How does a small antibody domain grip a surface that is partly greasy and partly polar? The site here, on bacterial 5-hydroxyisourate hydrolase, combines leucine-rich strands with loops that expose amides, hydroxyls and bare backbone. A binder has to cover the hydrocarbon without leaving polar groups buried and unpaired.

The target sequence: MSQTRIHQLKQILLACALAGATTFAAAAPNPLSVHVLDLQSGQPTAGVRVTLEQRAGEGWRALAAGVTNAQGRIAALYPEDKAMAAGDYRIVFETGEHYARLKQDTFFPRIPVEFKVGGSAQHYHVPLLLSPFGYSTYRGN

The starting nanobody, numbered sequentially rather than by an antibody scheme: QVQLVETGGGLVQPGGSLRLSCTASGFTGKIGLATWYRQAPGKQRELVAVIIVAIGKINYTDSVRGRFTISRDNTKNMVYLQMNSLKPEDTAVYYCNVDLEDSWGQGTQVTVSS

In silico complex, binder last:
């Protein structure tokens, strides 16, 4: 076997090794996510409009909005490419319009959830366990 | 990918007891919410029990209150349903869920019959 063939094989193997060593860094996760679940059936609640607000004086300023996907989630509710500043926030779930589209009655025109951001936490998850006449929410994982 | 596996079902006489177990393999966090549902043939899946760990809240559907007990093992990511005083209307496939995961296990069959 000629030295030229051995040299070409070494170059090919080196190029493959270098090409195969490329890794891609994962994008940083968004600091805020929500999940809406129909408590009675265990099914996700898609199509719920959700607004994120930040306290501004005695009122609230809208920062972002989204709609729950087929899994009942908004994985990235906070504005992209921004660190979540410490402060008081409110998530407003437009559950009343959701039930209106289903021609169902509900006790709640909408469900506001106020929460604080601070300390060392890097991600906030806010589940909403939803029924027409009751709900539960908590800081999720 | 979280996979849910329910076990512990079987055939039992009315008045008997069963303990169901739920394993959440592939789950990387601590369980914050655990639920049990059941589905009888030809019926919609219905809530049986829920535990919201973060606030220590446990609730049951009316038809099982006082007979069933939901619990979890904090160290093993396992969820349990102790079912006492079983009745024929408890016959169903039982499903667990953790943290609102959109995947479901195959369930475990509970049959209450003489």
């Amino acid at each position: 076997m000629s030295q030229t063939r051995i040299h070409q094989l070494k170059q090919i193997l080196l190029a493959c090794a270098l090409a195969g060593a490329t890794t891609f860094a994962a994008a940083a996760p968004n600091p805020l996510s929500v999940h809406v679940l129909d408590l009675q059936s265990g099914q996700p609640t898609a199509g719920v409009r959700v607004t994120l607000e930040q306290r501004a004086g005695e009122g609230w300023r809208a920062l972002a909005a989204g709609v729950t996907n087929a899994q009942g989630r908004i994985a990235a509710l906070y504005p992209e490419d921004k660190a979540m500043a410490a402060g008081d926030y409110r998530i407003v779930f437009e559950t009343g319009e959701h039930y209106a589209r289903l021609k169902q009655d509900t006790f709640f025109p909408r469900i506001p959830v106020e929460f604080k951001v601070g300390g060392s936490a890097q991600h906030y998850h806010v589940p909403l366990l939803l029924s027409p006449f009751g709900y539960s929410t908590y800081r999720g994982n | 990918q979280v996979q849910l596996v329910e076990t512990g079902g079987g055939l039992v006489q009315p008045g008997g007891s069963l303990r169901l177990s739920c394993t959440a393999s592939g789950f990387t966090g601590k369980i914050g919410l655990a639920t049990w549902y059941r589905q009888a043939p030809g019926k919609q899946r219905e809530l049986v029990a829920v535990i919201i760990v973060a606030i220590g809240k446990i609730n049951y559907t009316d038809s099982v209150r006082g007979r069933f007990t939901i619990s979890r093992d904090n160290t093993k990511n396992m969820v349990y349903l102790q079912m006492n005083s079983l009745k024929p209307e408890d016959t169903a496939v039982y499903y667990c869920n953790v943290d609102l995961e959109d995947s479901w296990g195959q369930g475990t069959q509970v049959t209450v019959s003489s």

All structures and binding outcomes here are computed, and none has been measured. Every swap is made in the binder, on the best design so far, called the template. At the start, the binder's CDR loops meet the target's strands and its tail around Tyr138, while its framework lies along the target loop from Leu39 to Gly42.

Q: With isoleucine 31 to phenylalanine and aspartate 102 to tyrosine, does predicted binding match, exceed or fall short of the template's?

A: It falls far short. In the template, Ile31 in CDR1 has no stable partner, and Asp102 in CDR3 grazes target Gln71. The variant cannot be placed reliably on the target. Two aromatic rings may be hard to accommodate, but neither swap can be blamed separately.

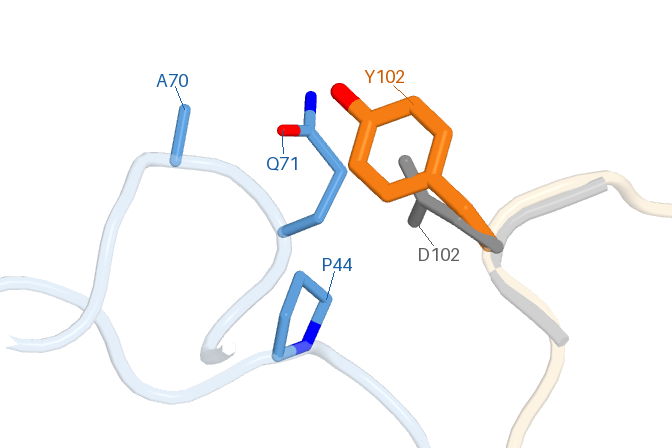
Aspartate 102 to tyrosine on the template's pose near target Pro44, Ala70 and Gln71, with the old side chain gray, the new one orange and the target blue. Throughout, dashed lines are the polar contacts of just the one model drawn; the description keeps to bonds found in a majority of the models.

Q: Up, down or flat: how do lysine 30 to asparagine and alanine 54 to tryptophan affect modelled binding?

A: Sharply down. Lys30 brushes target Asn141, and Ala54 in CDR2 brushes target Tyr138. After the swaps, no dependable binding arrangement emerges. Tryptophan may be too bulky here, though the lost lysine could also matter.

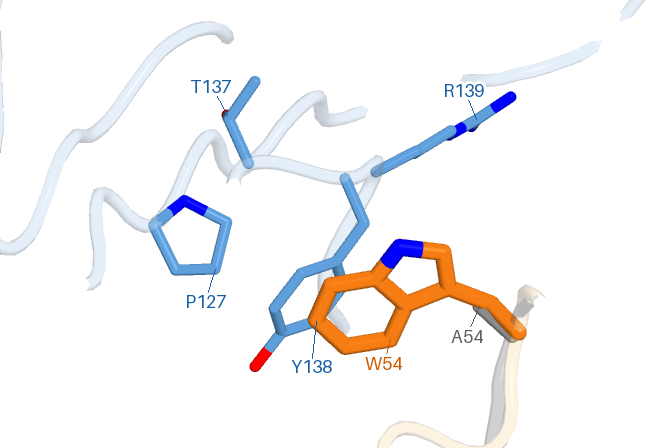
Alanine 54 to tryptophan on the template's pose, near target Thr137, Tyr138 and Arg139.

Q: What affinity change is expected from leucine 100 to isoleucine?

A: A decrease. Leu100 in CDR3 rests against target His35, Leu37, Pro127 and Leu129, and its backbone hydrogen-bonds to target Arg73. With isoleucine, the pose becomes uncertain. The two residues are equally large and similarly greasy, so isoleucine's branch next to the backbone probably suits this patch less well.

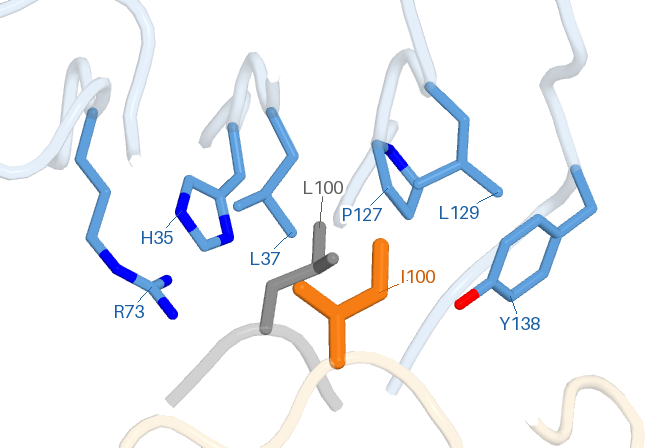
Leucine 100 to isoleucine beside target His35, Leu37, Pro127 and Leu129.

Q: Do leucine 33 to lysine and leucine 100 to valine reduce predicted affinity?

A: Yes, greatly. Leu33 in CDR1 leans on target Leu129, which Leu100 also covers, and the variant has no trustworthy pose. Lysine brings charge to a hydrophobic spot, while valine is shorter than leucine and branches like isoleucine. Either could be responsible.

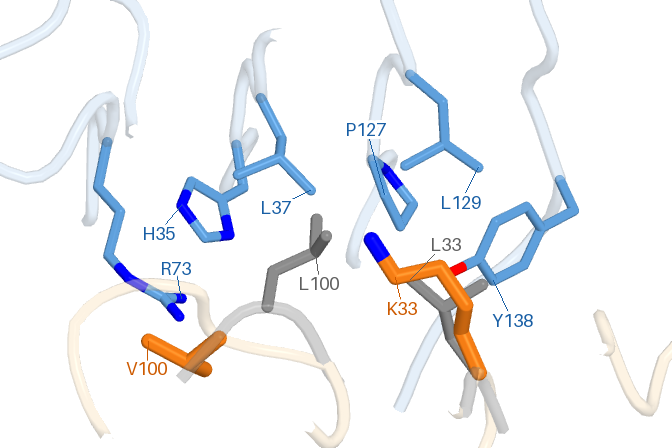
Leucine 33 to lysine and leucine 100 to valine on the template's pose, near target Leu37, Pro127 and Leu129.

Q: With glutamate 101 to aspartate, is the template's computed binding retained, exceeded or weakened?

A: It is much weakened. Glu101 has no lasting contact with the target, yet shortening it by one carbon leaves the complex unresolved. The contacts do not explain this. A carboxylate closer to the backbone might alter the shape of CDR3.

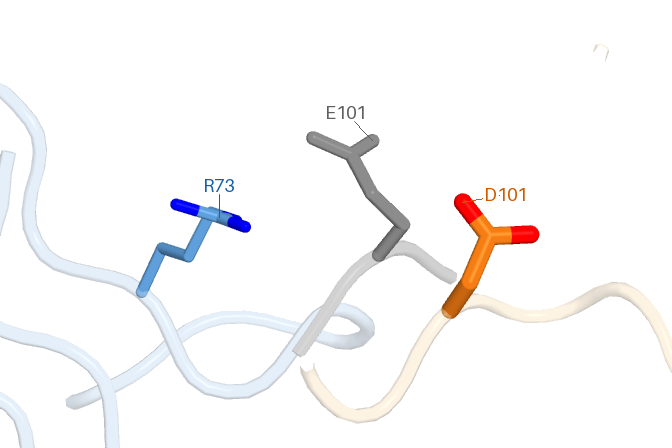
Glutamate 101 to aspartate near target Arg73.

Q: Do aspartate 99 to asparagine and aspartate 102 to histidine send predicted binding up, down or neither?

A: Far down. Asp99 hydrogen-bonds to target Asn141, and Asp102 lies lightly against target Gln71. No convincing pose survives the swaps. Removing two negative charges near target Arg73 may be costly, although their roles cannot be separated.

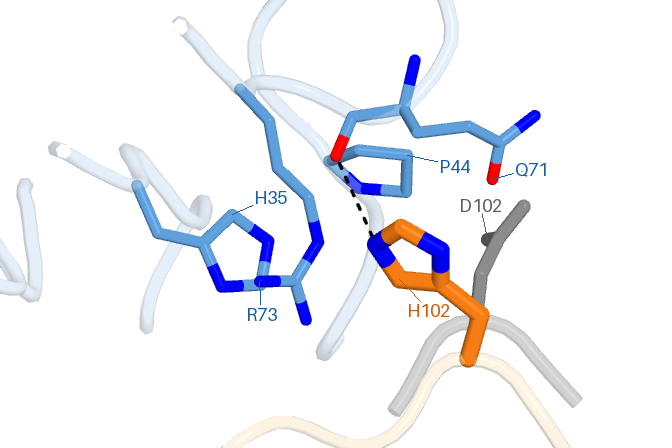
Aspartate 102 to histidine near target Gln71 and Arg73.

Q: What is the expected effect on affinity of glycine 32 to leucine?

A: An increase. Gly32 in CDR1 offers the target no regular contact, whereas leucine settles against target Gly140 and Asn141. It probably fills empty space beside the target's tail, and this seems to outweigh Leu100 losing touch with target Leu129. This design becomes the template.

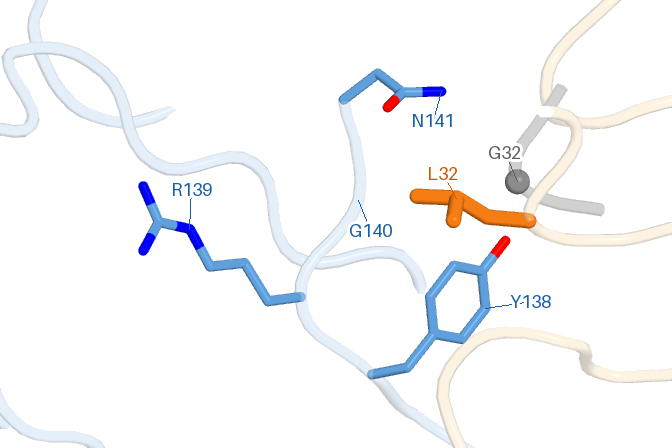
Glycine 32 to leucine beside target Tyr138, Gly140 and Asn141.

Q: Do isoleucine 52 to tyrosine and leucine 100 to histidine lower modelled affinity?

A: Yes, steeply. Ile52 in CDR2 spans target Leu129 and Tyr138, while Leu100 covers target His35, Leu37 and Pro127. The variant finds no reliable fit. Both swaps replace aliphatic side chains with rigid, more polar rings, which may sit poorly on these surfaces.

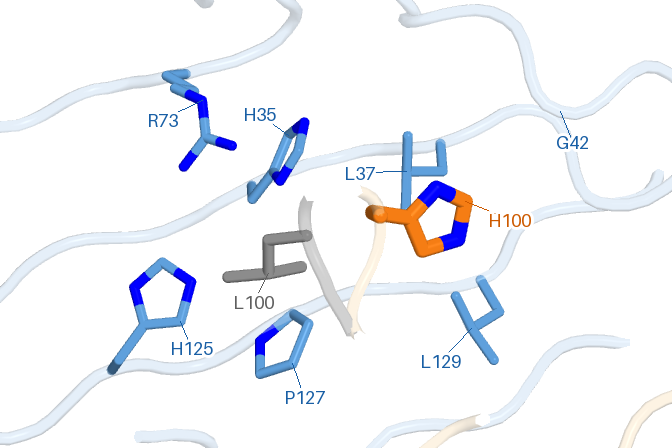
Leucine 100 to histidine on the template's pose, near target His35, Leu37 and Pro127.

Q: With lysine 30 to proline and lysine 57 to arginine, does predicted binding equal, surpass or trail the template's?

A: It trails badly. The backbone of Lys30 now hydrogen-bonds to target Asn141, while Lys57 in CDR2 has no consistent partner. The variant's placement is uncertain. Proline could constrain CDR1 awkwardly, but the arginine cannot be cleared.

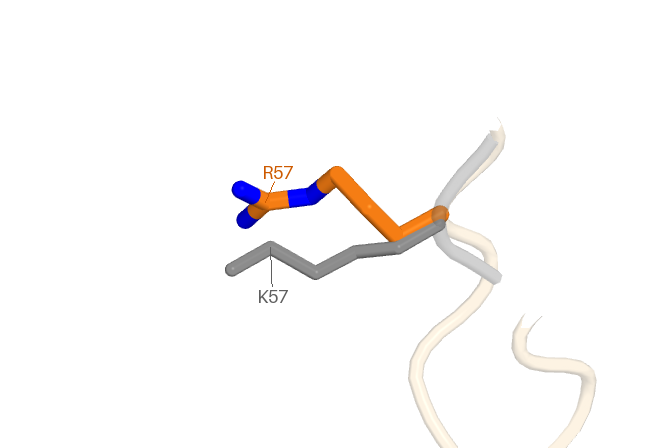
Lysine 57 to arginine on the template's pose, with no target residue close enough to draw.

Q: Up, down or flat: where does computed binding go with glycine 29 to lysine and glutamate 101 to glycine?

A: Up. Gly29 in CDR1 has no regular partner, but lysine reaches target Asn141 and lies against it. Position 101 makes no sustained contact before or after. The gain may come from the new contact, from a more flexible, less charged CDR3, or from both. The template takes both swaps.

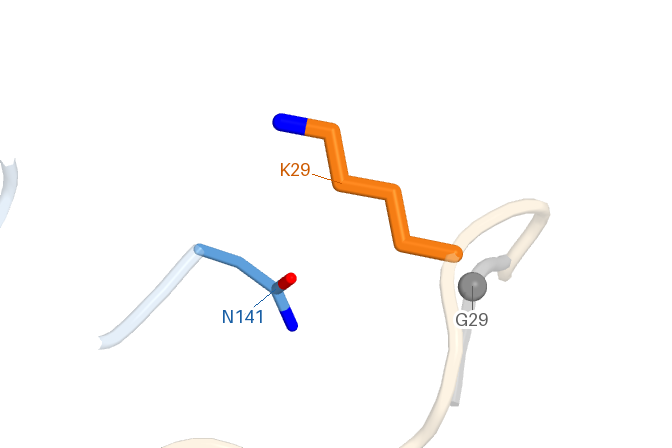
Glycine 29 to lysine beside target Asn141.

Q: How is affinity expected to change with lysine 29 to arginine?

A: It drops heavily. Lys29 rests on target Asn141, and with arginine no credible pose is found. The charge is unchanged, so the broad, flat guanidinium group may fit less well than lysine's slender tip.

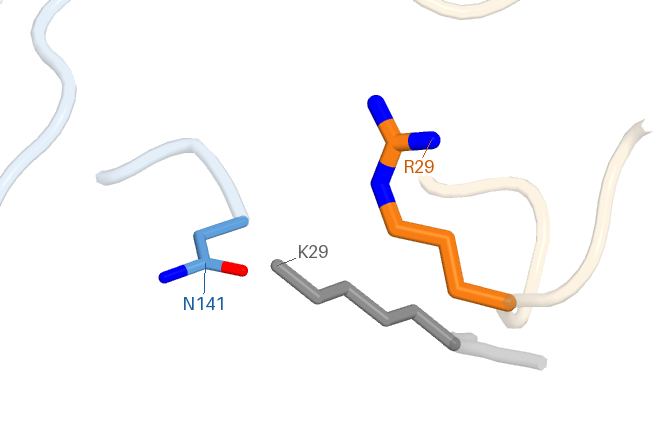
Lysine 29 to arginine beside target Asn141.

Q: Does isoleucine 52 to alanine reduce predicted affinity?

A: Yes, by a wide margin. Ile52 bridges target Leu129 and Tyr138, and the alanine variant has no settled position on the target. A methyl group is probably too small to cover both. Together with the earlier tyrosine design, this suggests a need for a medium-sized aliphatic side chain.

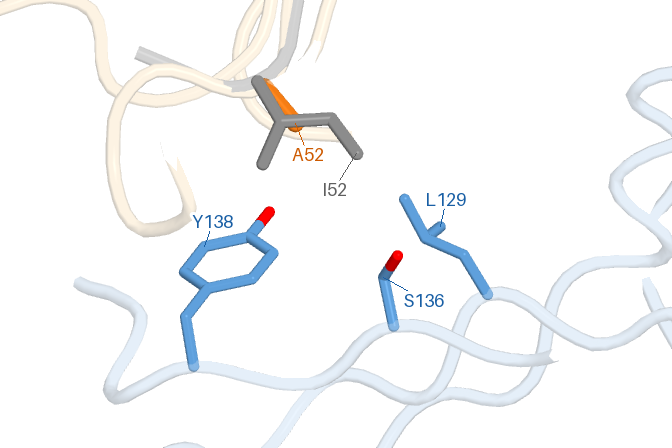
Isoleucine 52 to alanine on the template's pose, near target Leu129, Ser136 and Tyr138.

Q: With valine 53 to isoleucine and alanine 54 to proline, does modelled binding match, exceed or fall short of the template's?

A: It exceeds it. Position 53 makes no persistent target contact in either form. Ala54 by now sits against target Tyr138, and proline keeps that contact. Its compact ring may suit the aromatic surface and stiffen CDR2, but the contacts do not reveal which swap helps. Both enter the template.

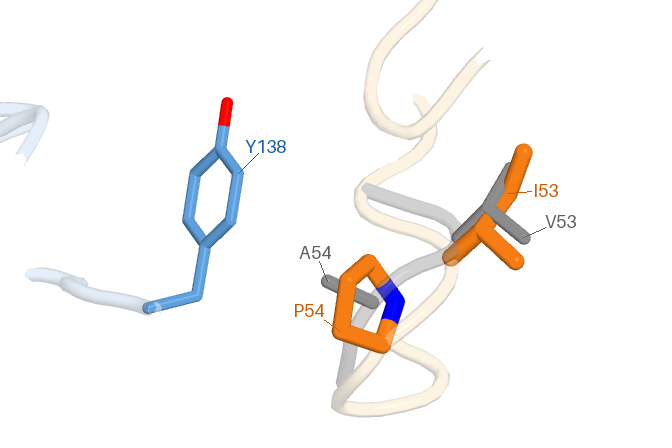
Valine 53 to isoleucine and alanine 54 to proline near target Tyr138.

Q: Is predicted binding up, down or flat after lysine 30 to proline and leucine 32 to glycine?

A: Well down. Leu32 nestles against target Tyr138, Gly140 and Asn141, whereas glycine only skims Tyr138 and Asn141. Pro30 keeps the backbone hydrogen bond to target Asn141. Lost packing is the likelier cause, since leucine 32 helped on its own earlier, though proline may add to the cost.

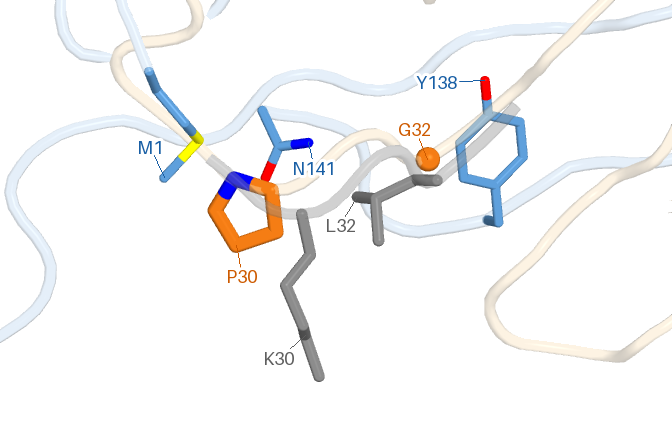
Lysine 30 to proline and leucine 32 to glycine near target Tyr138 and Asn141, with the old binder laid onto the new pose.

Q: What affinity change is expected from isoleucine 55 to threonine?

A: A large decrease. Ile55 in CDR2 makes glancing contact with target Ser136, Thr137 and Tyr138, and the smaller, polar threonine does not maintain it. Such light contact hardly explains the size of the loss, so isoleucine may also support the loop's shape.

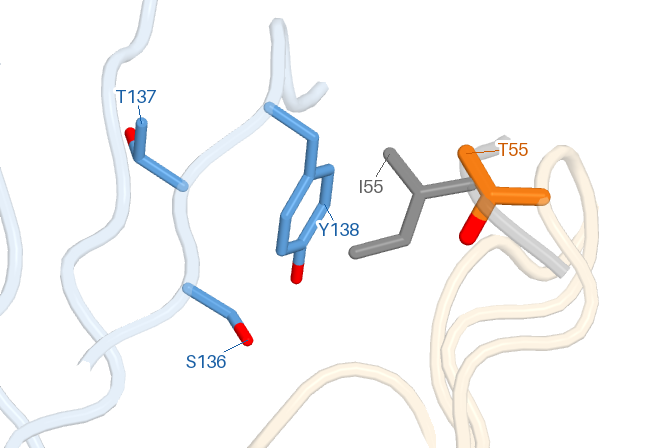
Isoleucine 55 to threonine near target Ser136, Thr137 and Tyr138.

Q: Do leucine 100 to methionine and glycine 101 to alanine reduce computed affinity?

A: No, they raise it greatly. In this template, the side chain of Leu100 covers only target His35 and Leu37. Methionine extends to Pro127 and Leu129 as well, although the backbone hydrogen bond to target Arg73 disappears. Gly101 grazes that arginine, while alanine has no regular contact. Methionine's flexible, unbranched chain plausibly follows the strands better, but alanine may contribute by steadying CDR3.

The rest of the interface shifts too. Binder Tyr37 regains its hydrogen bond to the backbone of target Leu39 and its contact with Ser41, and binder Leu47 regains its backbone hydrogen bond with target Gln40. Binder Leu33, Arg45 and Leu47 give up contacts with target Tyr138, Gln43 and Gly42, respectively. Both swaps are kept.

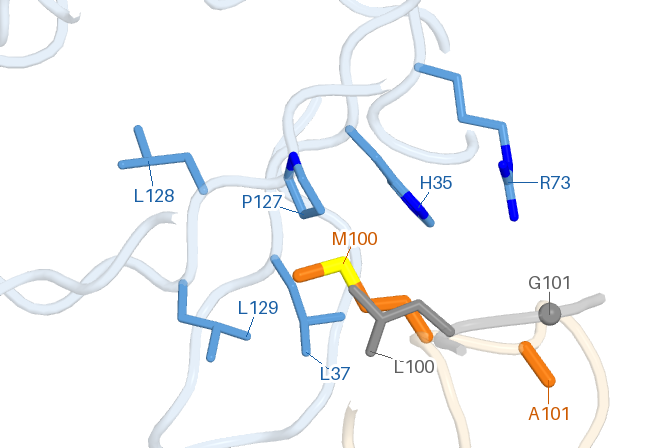
Leucine 100 to methionine and glycine 101 to alanine near target His35, Leu37, Arg73, Pro127 and Leu129.

That last design is the best overall, with a confidently modelled interface and predicted binding far above the start. It carries the new residues Lys29, Leu32, Ile53, Pro54, Met100 and Ala101.

Its sequence: QVQLVETGGGLVQPGGSLRLSCTASGFTKKILLATWYRQAPGKQRELVAVIIIPIGKINYTDSVRGRFTISRDNTKNMVYLQMNSLKPEDTAVYYCNVDMADSWGQGTQVTVSS

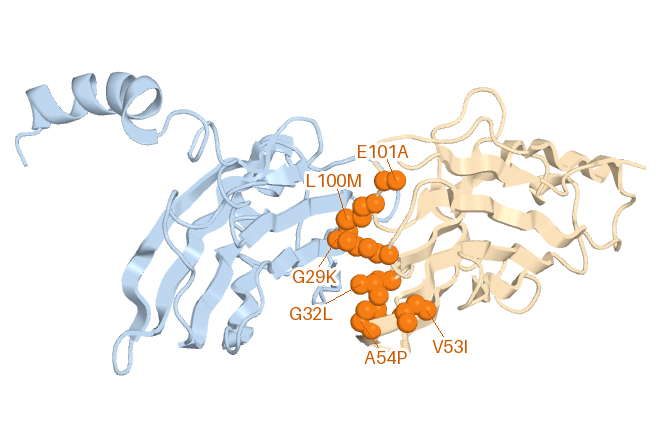
The final complex, with the target pale blue, the binder pale orange and the side chains that differ from the start as orange spheres.

Q: What does this target want from a binder?

A: The predictions favor aliphatic cover for the target's strands: a long, flexible side chain such as Met100 over His35, Leu37, Pro127 and Leu129, with binder Leu33 and Ile52 also on Leu129. Along the target's tail, they favor binder Leu32, Ile52 and Pro54 around Tyr138, Ile55 kept in place, and slender Lys29 against Asn141.

Polar contacts complete the modelled interface. Binder Asp99 and the Lys30 backbone hydrogen-bond to target Asn141, Lys57 bonds to target Ser136, and Asp102 forms a salt bridge with target Arg73. Framework Tyr37, Leu47 and Trp104 hold the target loop from Leu39 to Gly42, though no swap tests them.

The predictions argue against branching near the backbone at binder position 100, shrinking 32, 52 or 55, arginine at 29 and aspartate at 101. Designs that add aromatic rings also fare poorly, though each carries two swaps. Above all, chemical similarity is no guarantee here, since even conservative swaps can cost much of the predicted binding.